Side-chain replacements in a nanobody against a DUF3601 protein

A tyrosine in a loop of the target, a DUF3601 domain-containing protein from Bacillota, lies against the aromatic rings of the starting nanobody's CDR1. Nearby, CDR3 meets the target's strands and loops, while CDR2 and the framework cover a hydrophobic patch on a helix.

Target sequence: MTGPKKIGFWSDLKAENIGKQRGFLYNGHKYRVIKDFIDYDGTTHNKGEVWTFLAYSFNYYDNGLQWFITFDGDEEWSIPLFLDDMEQQDIDSHPEVYIEVYN

Starting nanobody: QVQLVETGGGLVQPGGSLRLSCTASGFTFSKYNMTWYRQAPGKQRELVAVINYDGSKANYTDSVRGRFTISRDNTKNMVYLQMNSLKPEDTAVYYCNVQGGRSWGQGTQVTVSS

The two are predicted to dock like this:
């Protein structure tokens, strides 16, 4: 996981591969981790972690995926995933196993 | 296949300047945001700067803000990093990539030493 950066550091940049919605992840919605997972940087996201989803980037050419999130609305973080890794592909393909909507 | 070739590194005294260059191929360069990273010995690779697809907006990590400038030339498929007021803590191998990219070049070594 990379950061912190100021809010909008990645999520306010426009490009063809950046989106505000991916699967059940929507801009401004909160999510809770329900199953531990390890991201591309080697950071463990433990059960009970809560954040707001801001945006994603996906690079089709090398299967690089990033989730841009905020814990507090003031700072932005990137959760990197690599879809050539089987576990990290599973996180993107079946996000409901790892995260849930948080109200 | 994505290919990145970084050049322009070298040895420089504190307070000096360097301009790094990156040639990118294997993707539609003008449609993607570009990023510079650096990695010091024994440390994780860290983000330095990002520039959007048309060059109109850039963001920087706090430690380089005001000293480094990222730019791009979409006619040459190149991204640049102008590094001014260099400090010993800027010593690292510098890498360019497409934002979120997982294919890496060899990087270019920057060493800031008196």
């Amino acid at each position: 996981m990379t950061g912190p950066k100021k809010i909008g550091f990645w999520s306010d940049l426009k490009a063809e591969n950046i989106g505000k919605q991916r699967g059940f992840l929507y801009n401004g919605h909160k999510y809770r981790v329900i199953k531990d997972f390890i991201d591309y940087d080697g950071t463990t996201h433990n059960k009970g972690e809560v954040w707001t989803f801001l945006a994603y980037s996906f690079n089709y050419y090398d299967n690089g995926l990033q989730w841009f999130i905020t814990f507090d609305g003031d700072e932005e973080w990137s959760i990197p995933l690599f879809l050539d890794d089987m576990e990290q592909q599973d996180i993107d393909s079946h996000p409901e196993v790892y995260i849930e909507v948080y109200n | 296949q994505v290919q990145l070739v970084e050049t322009g590194g070298g040895l420089v005294q504190p307070g000096g300047s360097l301009r790094l260059s990156c040639t990118a191929s294997g993707f539609t360069f003008s449609k993607y945001n570009m990023t510079w990273y650096r990695q010091a010995p024994g440390k994780q690779r860290e983000l330095v700067a990002v520039i959007n697809y048309d060059g109109s907006k850039a963001n920087y990590t706090d430690s380089v803000r005001g000293r480094f400038t990222i730019s791009r030339d979409n006619t040459k498929n190149m991204v640049y990093l102008q590094m001014n007021s260099l400090k010993p803590e800027d010593t690292a191998v510098y890498y360019c990539n497409v934002q979120g990219g997982r294919s890496w070049g060899q990087g270019t070594q920057v060493t800031v030493s008196s």

All structures and binding changes described here come from computation, and none is a laboratory measurement. Each design is built on, and compared with, the best so far, called the incumbent. Residues are numbered sequentially along each chain, not by an antibody scheme.

1. K31Y and N33G alter CDR1, where K31 forms a salt bridge with target E16 and N33 only grazes target L13, K14, A15 and I18. The pair is predicted to be severely damaging, and no reliable complex emerges. Losing the charge pair may matter, as may a more flexible loop, but the effects cannot be separated.

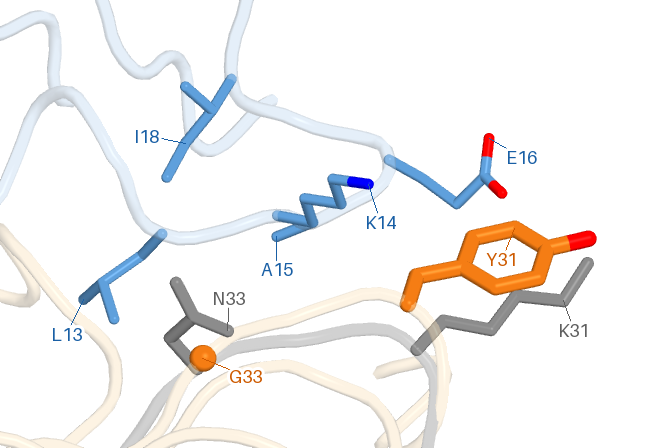
K31Y and N33G beside target L13, K14, A15, E16 and I18, with old side chains gray, new ones orange and target residues blue. Here and below, any dashes link polar atoms that lie close in one sampled model; the description keeps to bonds found in a majority of the models.

2. F27L shrinks a ring that rests on target Y61, and N59V replaces a CDR2 asparagine that lies against target F9 and hydrogen-bonds to its backbone. Heavy damage is predicted, with the nanobody's placement left uncertain. Leucine lacks a flat aromatic face and valine has no polar side chain, so either could be responsible.

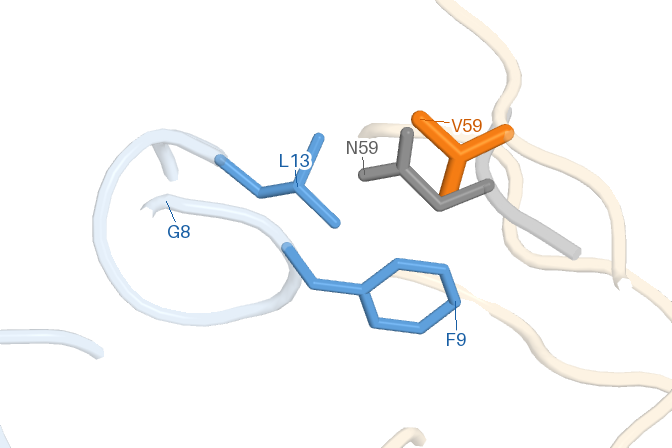
N59V with target G8, F9 and L13.

3. V98S puts a hydroxyl in CDR3 where valine contacts target N59. The replacement is predicted to be damaging. Serine hydrogen-bonds to target N59 and Y61, and binder V2, N52 and Q99 pick up contacts. The new bonds may not repay the cost of taking polar groups out of water and giving up valine's packing.

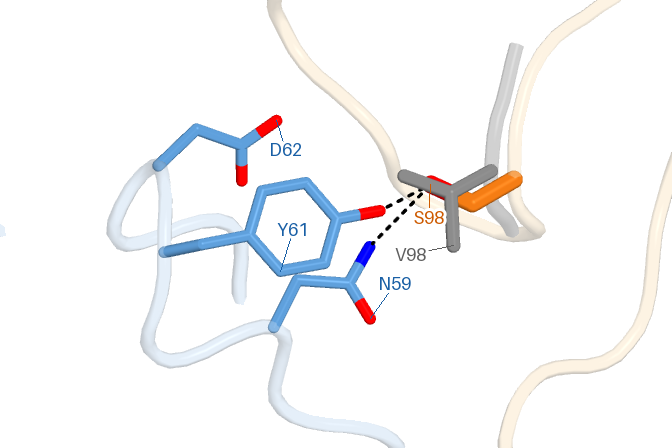
V98S with target N59, Y61 and D62.

4. T28W enlarges a residue at the fringe of target Y61, while Y32Q removes a ring lying against target N17 and Y61. Together they are predicted to be damaging. The W28 backbone hydrogen-bonds to target Y61, and Q32 bonds to target N17 but loses Y61. That lost ring contact is one possible cause; binder R65 also approaches the like-charged target K6.

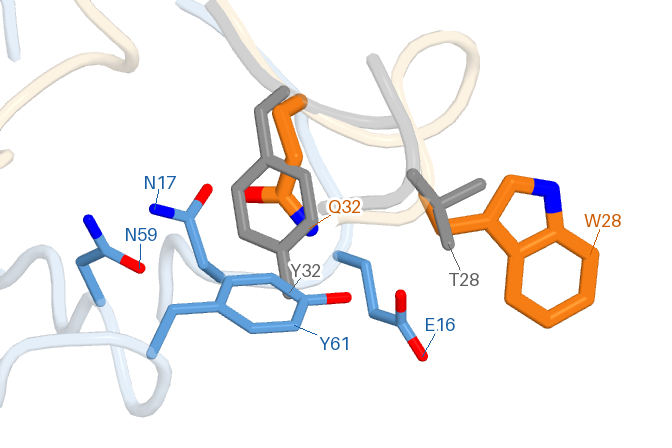
Y32Q and T28W with target E16, N17, N59 and Y61.

5. G100S adds a small side chain to a CDR3 glycine whose backbone hydrogen-bonds to target Q66. This is predicted to be highly advantageous, and the design becomes the incumbent. Serine keeps that bond, adds bonds to target S57 and Q66, and nestles against both and target G64. Elsewhere, binder V2, Q99 and S103 engage target Y61, S57 and D62, respectively. The hydroxyl probably fills a small polar niche and steadies the loop.

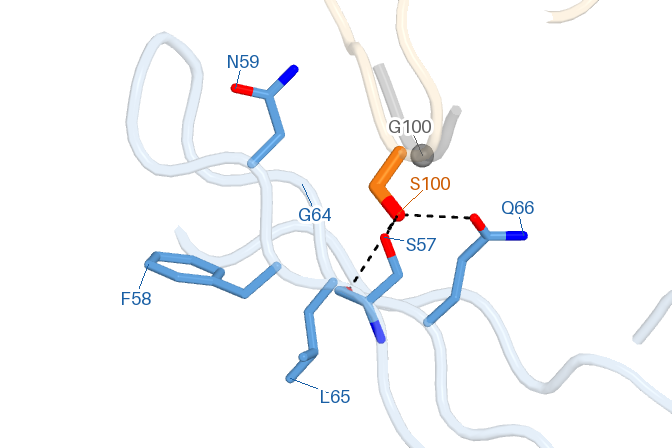
G100S with target S57, F58, N59, G64, L65 and Q66.

6. Y53F removes the hydroxyl from a CDR2 ring lying on target K14 and A15, and Q99P replaces a CDR3 residue touching target S57. The prediction is of severe damage, without a dependable binding arrangement. Proline could distort the backbone next to S100, although the missing hydroxyl may also contribute.

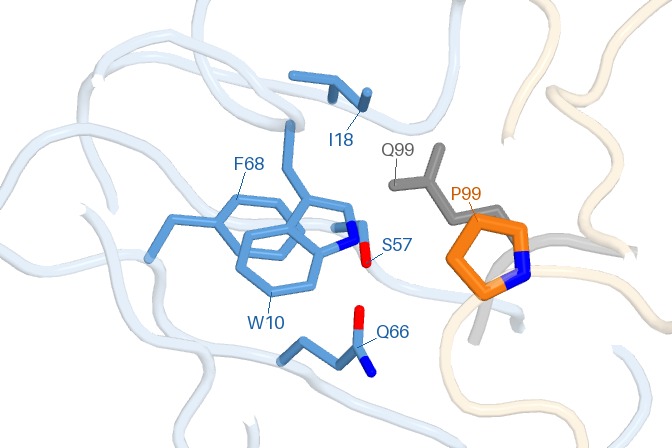
Q99P with target W10, I18, S57, Q66 and F68.

7. N33F enlarges the asparagine near target L13 to A15 and I18. It comes with R102E, at an arginine that contacts target Y40, D62, G64 and F82 and hydrogen-bonds to the backbone of target L65 and L81. The combination is predicted to be very damaging, and the model cannot place the nanobody with confidence. Glutamate cannot donate arginine's hydrogen bonds and may repel target D62, but crowding by F33 is also possible.

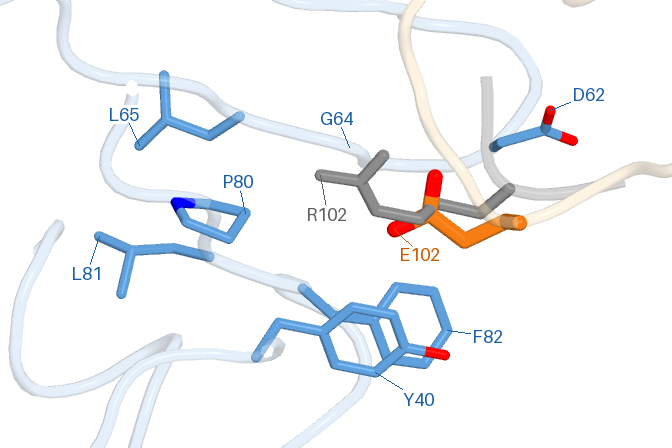
R102E with target Y40, D62, G64, L65, P80, L81 and F82.

8. S100K substitutes a long, charged side chain for the serine bonded to target S57 and Q66. It is predicted to be severely damaging, and no trustworthy complex forms in the model. A niche that suits serine probably has too little room for lysine.

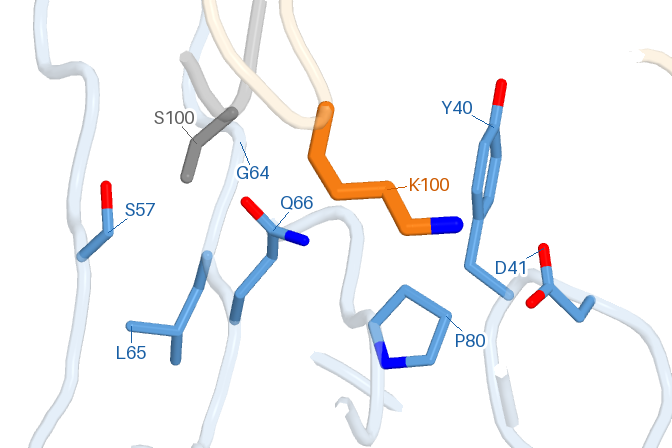
S100K, laid onto the incumbent's pose, with target Y40, D41, S57, G64, L65, Q66 and P80.

9. G101D places an acid at a CDR3 glycine that only brushes target N59 and D62. Major damage is predicted, and the binding geometry becomes uncertain. Repulsion from target D62 is conceivable, but any side chain here might disturb the loop between S100 and R102.

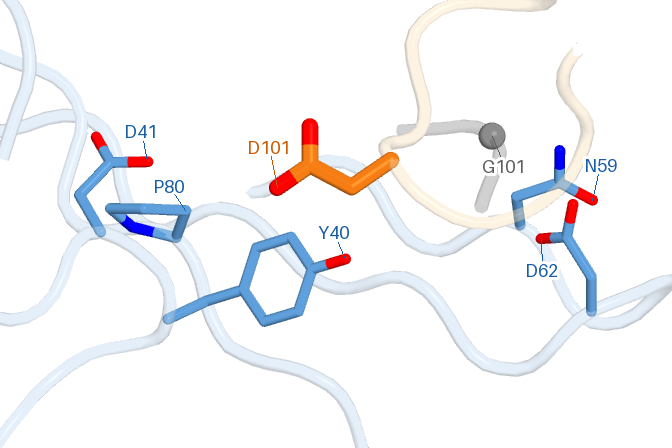
G101D, laid onto the incumbent's pose, with target Y40, D41, N59, D62 and P80.

10. K57Y replaces a CDR2 lysine resting on target L13, and G101H puts a ring at the glycine near target N59 and D62. This design is predicted to be very damaging to binding and has no well-defined position on the target. Histidine is normally not negative, so a need for glycine would explain this result and the last better than repulsion would, though K57Y clouds the comparison.

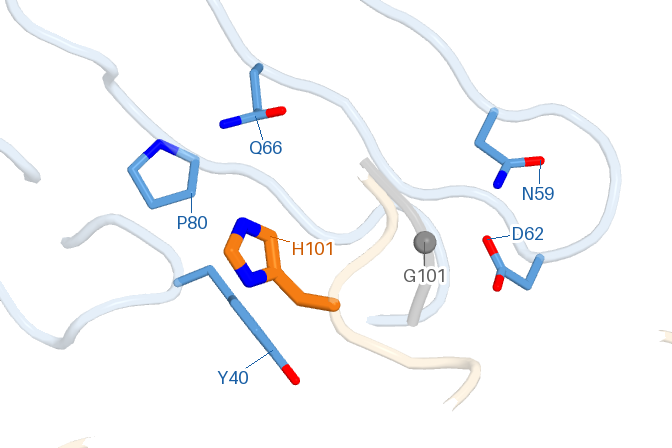
G101H, laid onto the incumbent's pose, with target Y40, N59, D62, Q66 and P80.

11. Y32F trims the hydroxyl from the ring against target N17 and Y61, while S100G removes the side chain bonded to target S57 and Q66. The replacements are predicted to be strongly damaging. F32 keeps its partners and adds target Y60, but G100 makes only glancing contacts and binder Q99 leaves target S57. Undoing the gain of design 5 is the likely cause, although Y32F is not tested alone.

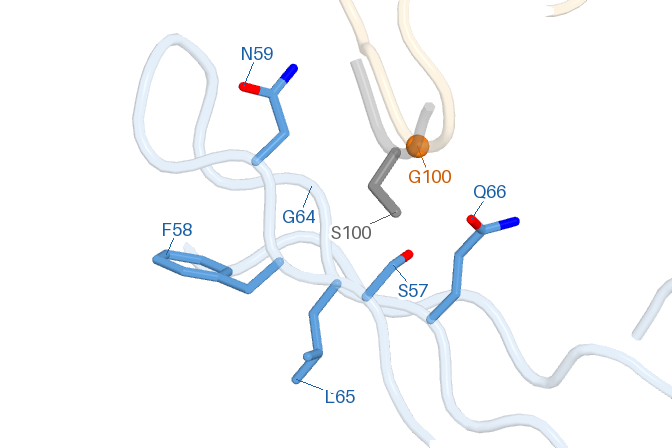
S100G with target S57, F58, N59, G64, L65 and Q66.

12. G26V and T28L add hydrophobic bulk at CDR1 positions that merely skirt target Y61. They are predicted to be highly damaging. V26 now leans on that tyrosine and the binder F27 backbone bonds to it, while L28 finds no lasting partner. These contacts do not account for so large a setback.

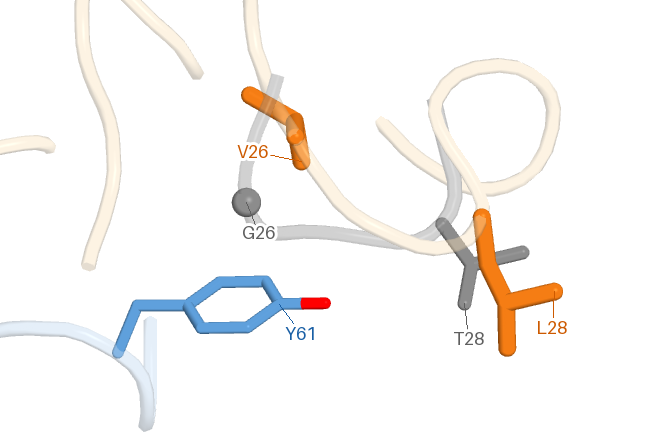
G26V and T28L with target Y61.

13. G101S introduces a small hydroxyl side chain at the glycine beside target N59 and D62. Severe damage is the predicted result. Yet serine hydrogen-bonds to target D62, and the binder Q99 backbone bonds to target N59. Since aspartate, histidine and serine all appear in much poorer designs, the loop probably depends on glycine's compactness or backbone freedom.

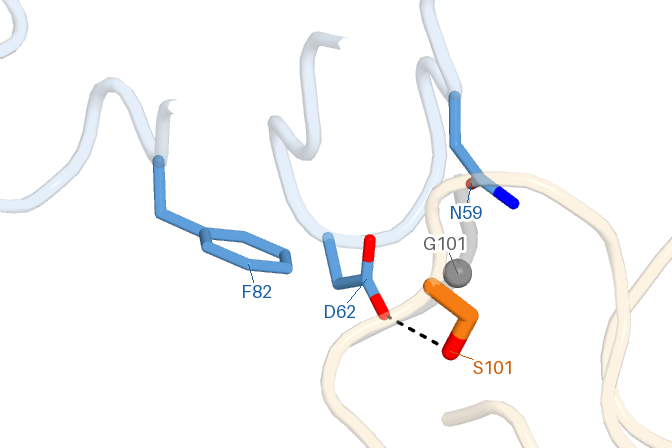
G101S with target N59, D62 and F82.

14. G26K adds a charge at the edge of target Y61, and S100P replaces the serine bonded to target S57 and Q66. The pair is predicted to be very damaging. K26 remains peripheral. P100 fits against target S57, F58, N59, G64 and Q66 and makes a backbone bond to N59, but serine's bonds vanish, and binder R102 loses target Y40 amid other shifts. Packing seems a poor substitute for those bonds, though K26 may share responsibility.

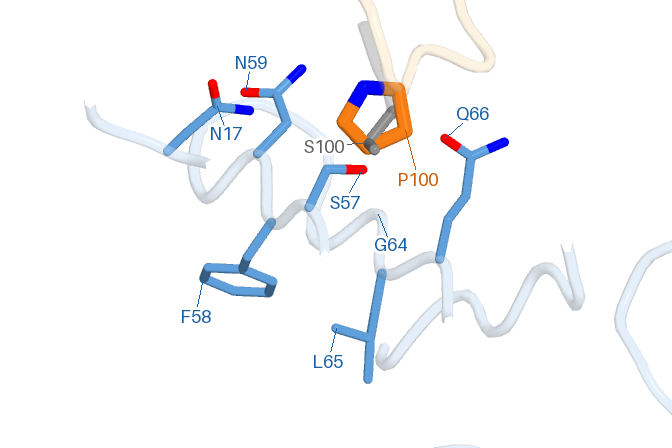
S100P with target N17, S57, F58, N59, G64, L65 and Q66.

15. N52Y puts a large ring at a CDR2 position in faint contact with target L13 and K14. This replacement is predicted to be severely damaging and yields no convincing complex. The space may be too tight for a rigid aromatic group.

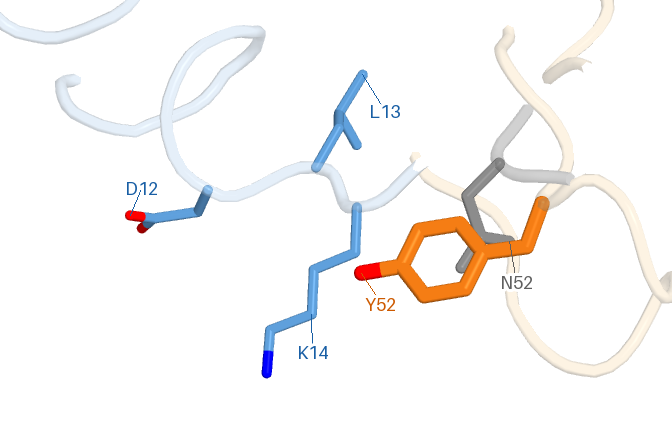
N52Y with target D12, L13 and K14.

16. Q99H replaces the glutamine touching target S57, and S100N enlarges the serine bonded to target S57 and Q66. Heavy damage is predicted for the pair. H99 reaches target W10, N59, Q66, S78 and F68, while N100 contacts target Q66 and F82 and bonds to the backbone of target L81. Binder R102 loses target Y40, G64 and L65, suggesting that the new contacts come at the price of displacing CDR3.

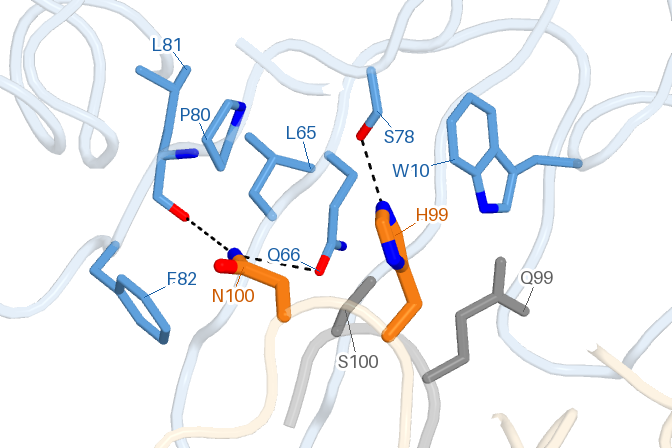
S100N and Q99H with target W10, L65, Q66, S78, P80, L81 and F82.

17. T28Y places a ring at the fringe of target Y61, and N52Q lengthens the amide that grazes target L13 and K14. Together they are predicted to be advantageous, and both pass into the new incumbent. The Y28 backbone hydrogen-bonds to target Y61, while Q52 lies along target K14 and bonds to its backbone. Glutamine plausibly supplies reach without the bulk of tyrosine. Neither replacement can be credited alone, and W28 made the same kind of bond in a poorer design.

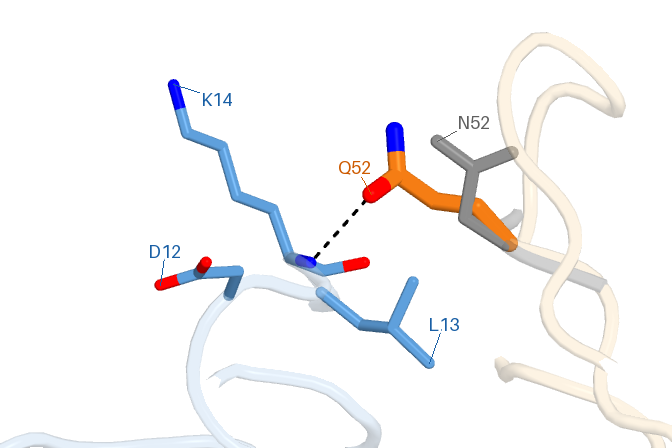
N52Q with target D12, L13 and K14.

18. N59Y replaces the binder asparagine that touches target F9 and bonds to its backbone. It is predicted to be strongly damaging. Tyrosine contacts target F9 and L13, but the hydrogen bond disappears, and binder S100 loses target G64. Valine in design 2 also lacked the amide, so that group probably helps position CDR2.

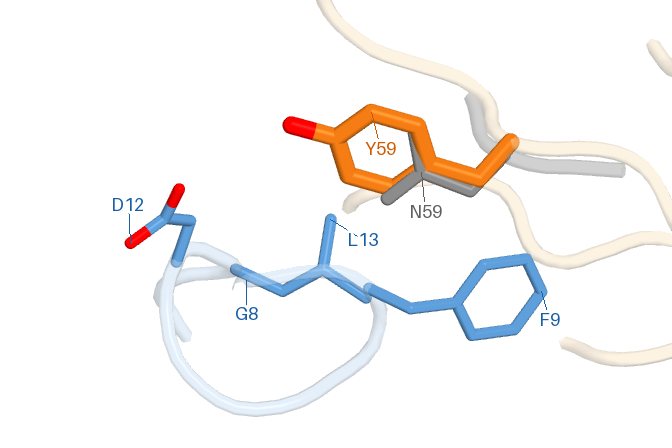
N59Y with target G8, F9, D12 and L13.

The best overall is design 17, carrying T28Y, N52Q and G100S. Its interface is modelled with confidence, and its predicted binding is far better than that of the starting nanobody.

Final nanobody: QVQLVETGGGLVQPGGSLRLSCTASGFYFSKYNMTWYRQAPGKQRELVAVIQYDGSKANYTDSVRGRFTISRDNTKNMVYLQMNSLKPEDTAVYYCNVQSGRSWGQGTQVTVSS

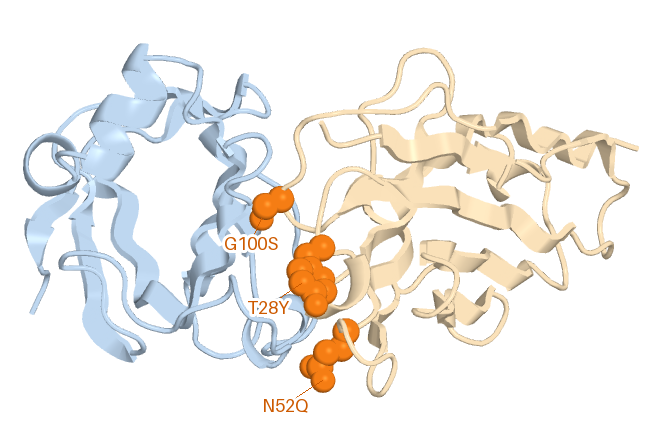
The final complex, with the target pale blue, the binder pale orange and side chains that differ from the start as orange spheres.

Against this target, the predictions favor a closely fitted CDR3. The clearest preference is for serine at binder position 100, small enough to sit by target G64 while bonding to target S57 and Q66. Beside it, they favor glycine at 101 and valine over serine at 98. Binder R102 bonds to the backbone of target L65 and L81 and appears worth keeping, although it is replaced only as part of a pair.

Elsewhere, the best model sets binder F27 and Y32 against target Y61, with a further bond from the backbone of binder Y28. Binder L47, V50 and K57 cover the patch formed by target F9, W10 and L13. At its edges, the predictions favor amides that reach the target backbone: binder N59 to F9 and, less certainly, binder Q52 to K14.

The predictions argue against tyrosine at binder positions 52 and 59, a side chain at 101, and removing or enlarging the serine at 100. They also caution against judging a replacement by its new contacts alone, since several designs gain hydrogen bonds and are still expected to bind less well.